User: The target is a DUF3293 domain-containing protein from Nitrosomonas: MTSKLPEILVAQYRLADYRVGSGTDAFIMHIDRYSAPMNKLMTAKQVSNAAIITAYNPLGRRQSAQNNREAHVTLQGALDRRAVCLIESTNLDPAGTWPDETGFCVLGVRFETVCALGLRFRQNAIVWIHNDAVPRLHLLR

The starting binder is a nanobody: QVQLVESGGGLVQAGGSLRLSCAASGSILSKYLTGWYRQAPGKQRELVAAINRAGRTEYADSVKGRFTLSRDNAKNTVYLQMNSLKPEDTAVYYCNVLAGGLYWGQGTQVTVSS

Where do they meet?

Advisor: The site spans helical target residues E7, I8, L9, A11, Q12, R14 and L15, plus loop residues including P6, H30 and P94 to T97. Numbering runs sequentially along each chain, without an antibody scheme. All structures and binding outcomes here are model predictions, not measurements. Each trial is compared with the parent sequence, the best design so far.

User: What do binder mutations E58D and L98E do together?

Advisor: E58 in CDR2 touches target L15 and forms a salt bridge with R14, while L98 in CDR3 rests against target I8, L9 and Q12. The variant scores far below the parent sequence, with no reliable pose. A shortened acid may miss R14, and a charge may suit I8 and L9 poorly, but the effects cannot be separated.

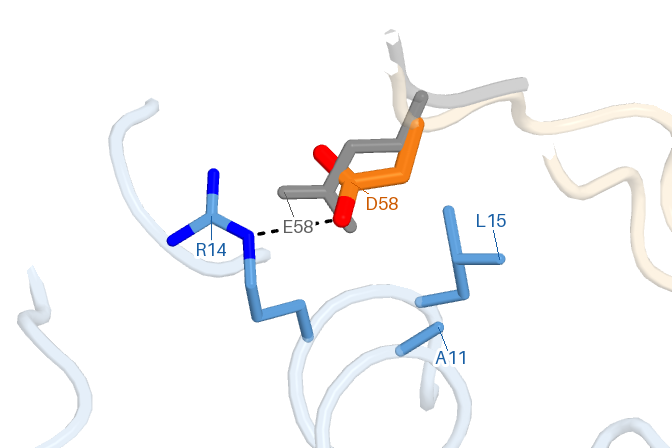
E58D beside target A11, R14 and L15, with the old side chain gray, the new one orange and target residues blue. Dashes in these pictures mark polar contacts in a single prediction; the text goes by what most predictions agree on, which may be fewer bonds.

User: What about Y32R?

Advisor: Y32 in CDR1 lies against target T97. Arginine is predicted to be strongly deleterious, and the model cannot place the binder confidently. A long, positive side chain may be hard to accommodate beside this loop.

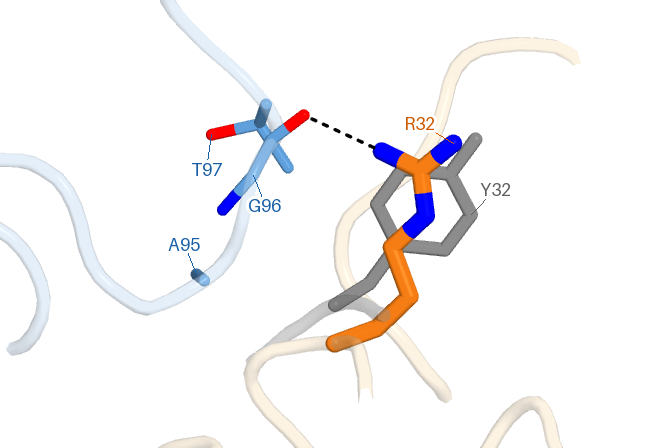
Y32R near target A95, G96 and T97.

User: And L33M with L102I?

Advisor: L33 in CDR1 contacts target I8 and Q12, and L102 in CDR3 grazes P6 and I8. The pair is predicted to be neutral and is not kept. M33 additionally reaches A11 and L15, and I102 sits closer to P6 and I8, but binder N96 loses I8. More contact need not improve a design.

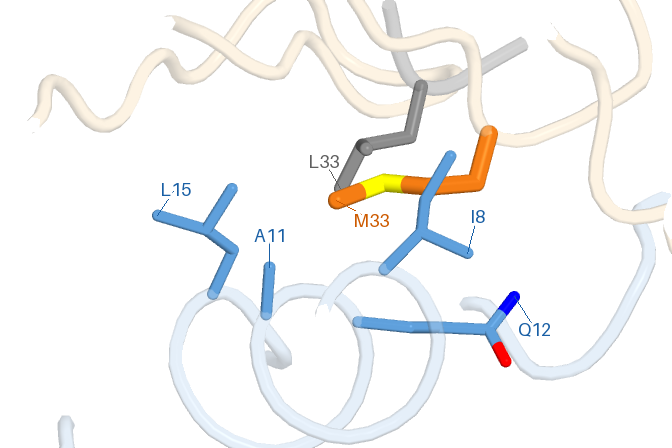
L33M with target I8, A11, Q12 and L15.

User: How does K31Y fare?

Advisor: K31 in CDR1 only brushes target G96. The variant is a poorer predicted binder. Tyrosine skims P94, A95 and G96 without settling against them, and the binder's framework Y37 loses contact with target E7. These small shifts do not clearly explain the drop.

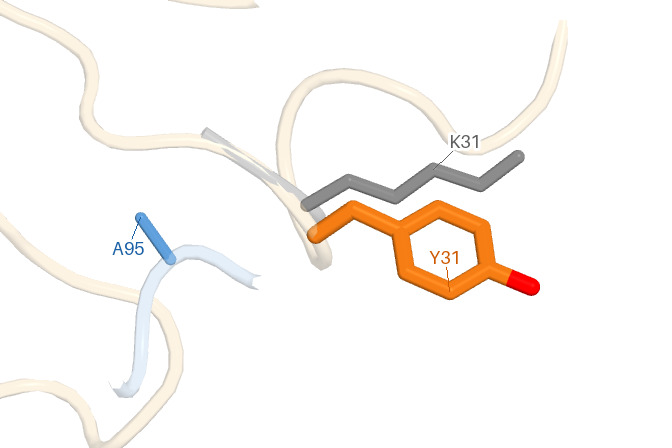
K31Y next to target A95.

User: What happens with N96V?

Advisor: N96 in CDR3 sits against target I8. Valine is computed to be favorable and joins the parent sequence. It keeps that contact, although binder Y37 loses E7. A nonpolar side chain probably suits isoleucine better than an amide, which prefers hydrogen-bond partners.

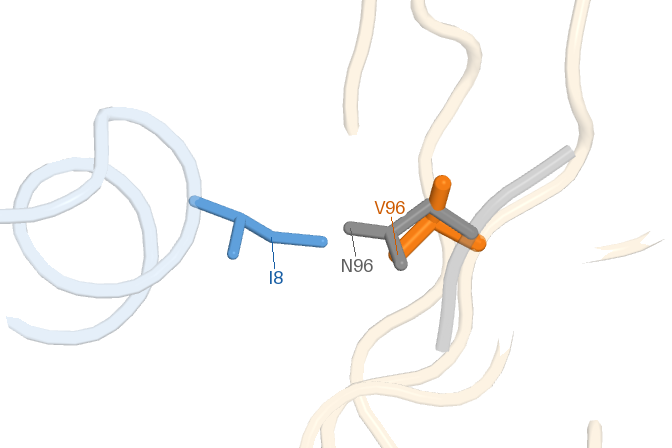
N96V beside target I8.

User: What about L33H with L98G?

Advisor: Both binder leucines touch target I8 and Q12, and L98 also reaches L9. This combination is a much poorer predicted binder, lacking any dependable pose. Adding a polar ring and removing a side chain plausibly strips nonpolar cover from the helix, though either mutation could dominate.

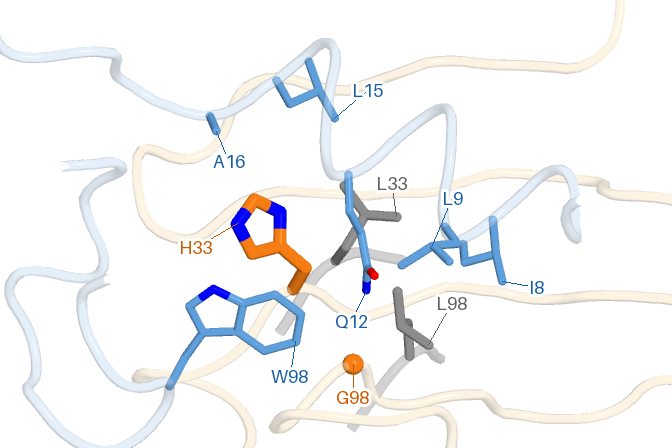
L33H and L98G among target I8, L9, Q12, L15, A16 and W98.

User: And L102E?

Advisor: Binder L102 now makes only glancing contact with target I8. Glutamate scores above the parent sequence and is carried forward. It rests against I8, and binder Y37 regains E7. Its methylenes may cover I8 while the charge stays in water, but no new salt bridge explains the gain.

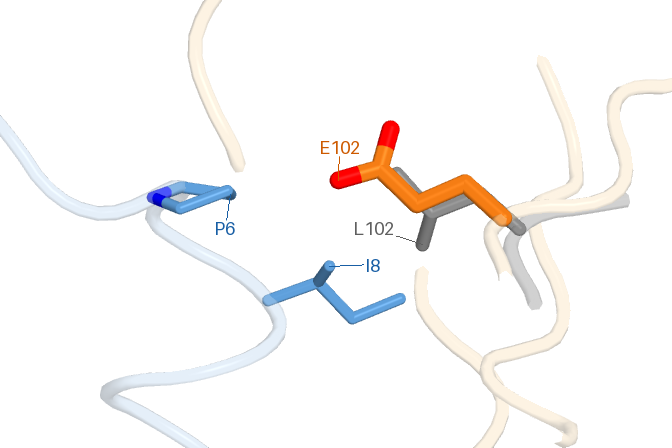
L102E near target P6 and I8.

User: What do R56Q and L98W do?

Advisor: R56 in CDR2 hydrogen-bonds to the backbone of target L15 and leans on H30, while binder L98 covers I8, L9 and Q12. Together the mutations are computed to be highly unfavorable. The pose shifts, leaving Q56 grazing I8 and W98 against P6 and L9. Binder L33 loses Q12, and Y37 loses both E7 and its hydrogen bond to the I8 backbone. The missing arginine, the bulky tryptophan or both could be responsible.

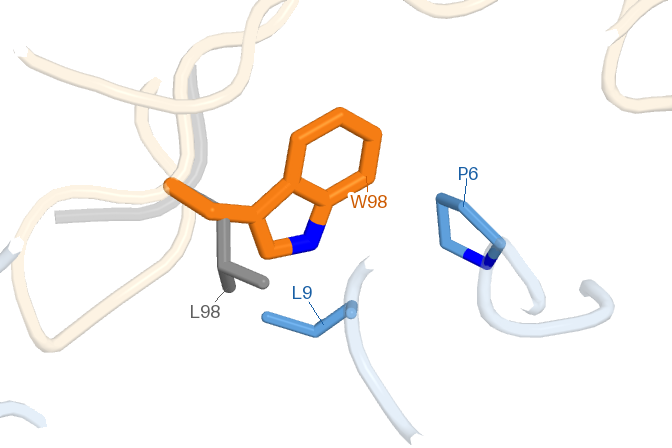
L98W with target P6 and L9, the old binder overlaid on the new pose.

User: How about N52F?

Advisor: N52 in CDR2 touches target L15 and hydrogen-bonds to its backbone. Phenylalanine scores far below the parent sequence, and no trustworthy pose emerges. The ring cannot make that bond and is probably too large for the space.

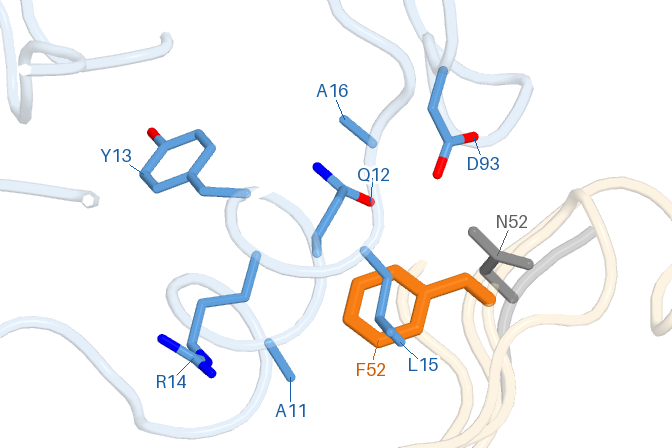
N52F overlaid on the earlier pose, among target A11 through A16 and D93.

User: And Y32Q?

Advisor: Binder Y32 now lies against target G96 and T97. Glutamine leaves predicted binding about the same, so tyrosine stays. Q32 only skims A95 and T97. The ring's contacts thus seem dispensable, suggesting that arginine's earlier trouble comes from its charge or length.

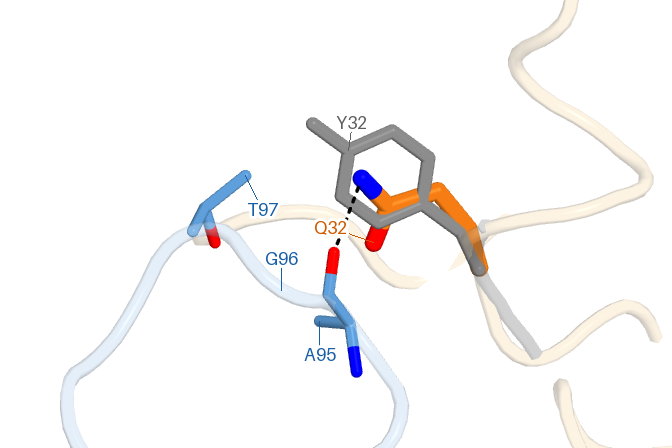
Y32Q beside target A95, G96 and T97.

User: What about L98R with A99P?

Advisor: Binder L98 contacts target I8, L9 and Q12, and its CDR3 neighbor A99 brushes T97. The pair is predicted to be deleterious. R98 keeps L9 and hydrogen-bonds to Q12 but gives up I8. P99 still brushes T97, and binder R53 gains contact with P94. Uncovering I8 may outweigh the new bond, or proline may strain the loop.

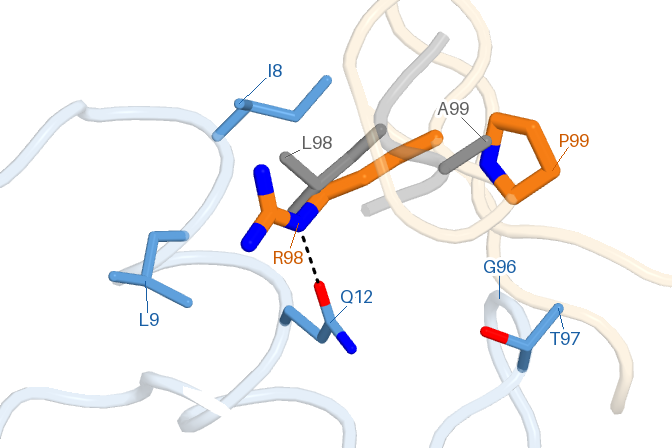
L98R and A99P with target I8, L9, Q12, G96 and T97.

User: How do L33V and A54G fare?

Advisor: Binder L33 meets target I8 and Q12, while A54 in CDR2 has no consistent target contact. The variant is a better predicted binder and becomes the parent sequence. V33 keeps both contacts, and G54 lightly touches P94. Valine may fit more compactly, or glycine may relax the loop, but neither is tested alone.

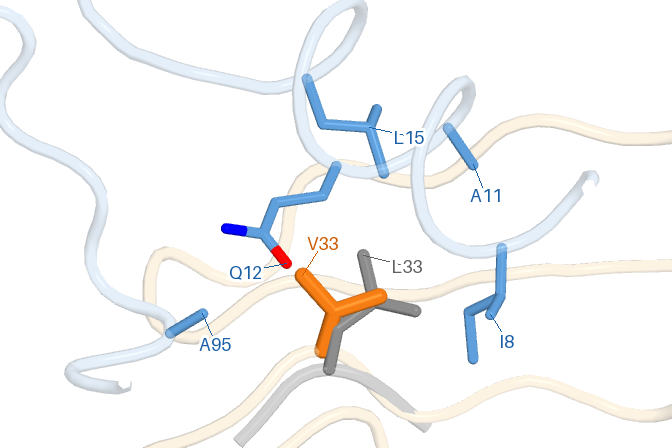
L33V with target I8, A11, Q12, L15 and A95.

User: And N52D with E58N?

Advisor: Binder N52 bonds to the target L15 backbone, and E58 pairs with R14. The double mutant scores far below the parent sequence. Both new residues touch L15, but both polar links vanish. Binder R56 trades H30 for L15 and a salt bridge with D17, and Y37 gains a hydrogen bond to the E7 backbone. Aspartate cannot donate a hydrogen bond as asparagine does, which may contribute, though E58N could also matter.

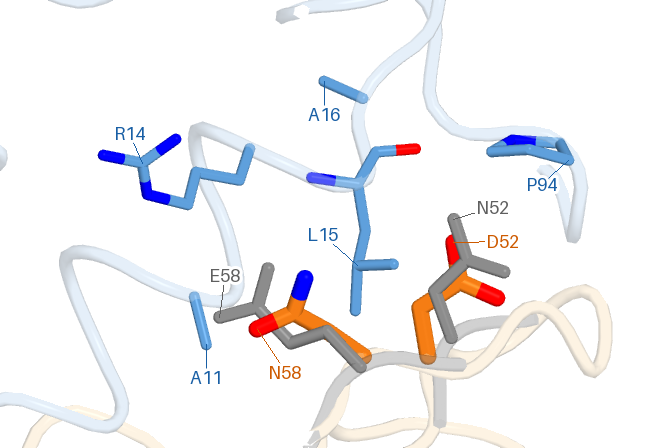
E58N and N52D near target A11, R14, L15, A16 and P94.

User: What about T34S with E58Y?

Advisor: T34 in CDR1 grazes target I8, while binder E58 touches L15 and pairs with R14. The result is computed to be neutral, and the parent sequence stands. S34 still grazes I8, and Y58 keeps L15 without the salt bridge. Binder Y37 gains a bond to the E7 backbone, while E102 loses I8. The salt bridge therefore looks replaceable here, which casts more suspicion on N52D in the previous trial.

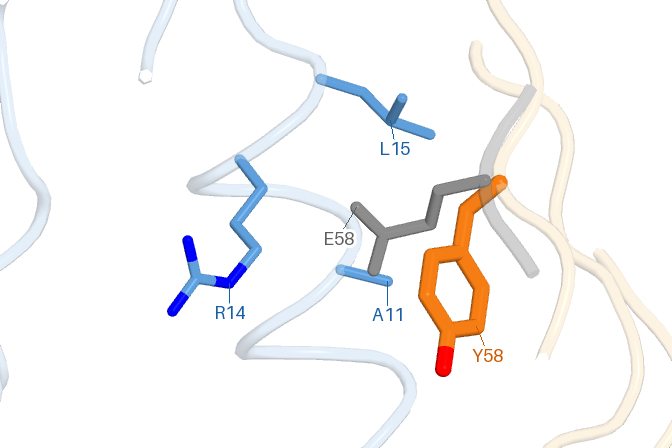
E58Y beside target A11, R14 and L15.

User: And G100A?

Advisor: G100 in CDR3 has no lasting contact with the target. Alanine scores level with the parent sequence and is not adopted. It makes no steady contact either, so the added methyl probably has little to act on.

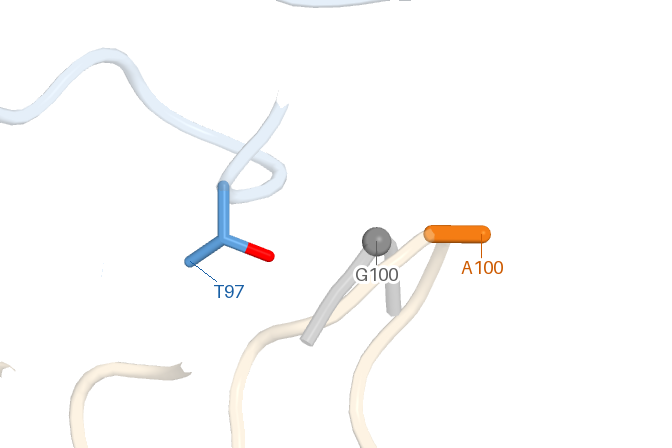
G100A with target T97.

User: Which design is best overall?

Advisor: The one carrying L33V, A54G, N96V and L102E is a far better predicted binder than the start, with a confidently modelled interface: QVQLVESGGGLVQAGGSLRLSCAASGSILSKYVTGWYRQAPGKQRELVAAINRGGRTEYADSVKGRFTLSRDNAKNTVYLQMNSLKPEDTAVYYCVVLAGGEYWGQGTQVTVSS

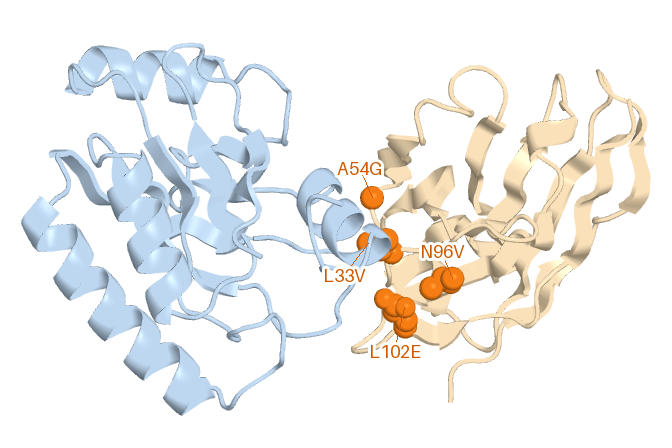
The final complex, with the target pale blue, the binder pale orange and side chains differing from the start as orange spheres.

User: What does this target want from a binder?

Advisor: The predictions favor modestly sized nonpolar side chains around target I8, supplied by binder V33, V96 and L98, with glutamate preferred to leucine at neighboring position 102. Framework Y37 and L47 hydrogen-bond to the I8 backbone and E7, respectively, though neither is varied.

At target L15, the predictions favor keeping the backbone hydrogen bonds from binder N52 and R56. Position 58 accepts glutamate or, alongside T34S, tyrosine, and position 32 accepts tyrosine or glutamine.

They disfavor arginine at binder position 32, tyrosine at 31, and phenylalanine or possibly aspartate at 52. Every variant replacing L98 is also a poorer predicted binder, so leucine is the safer choice, although each of those variants carries a second mutation.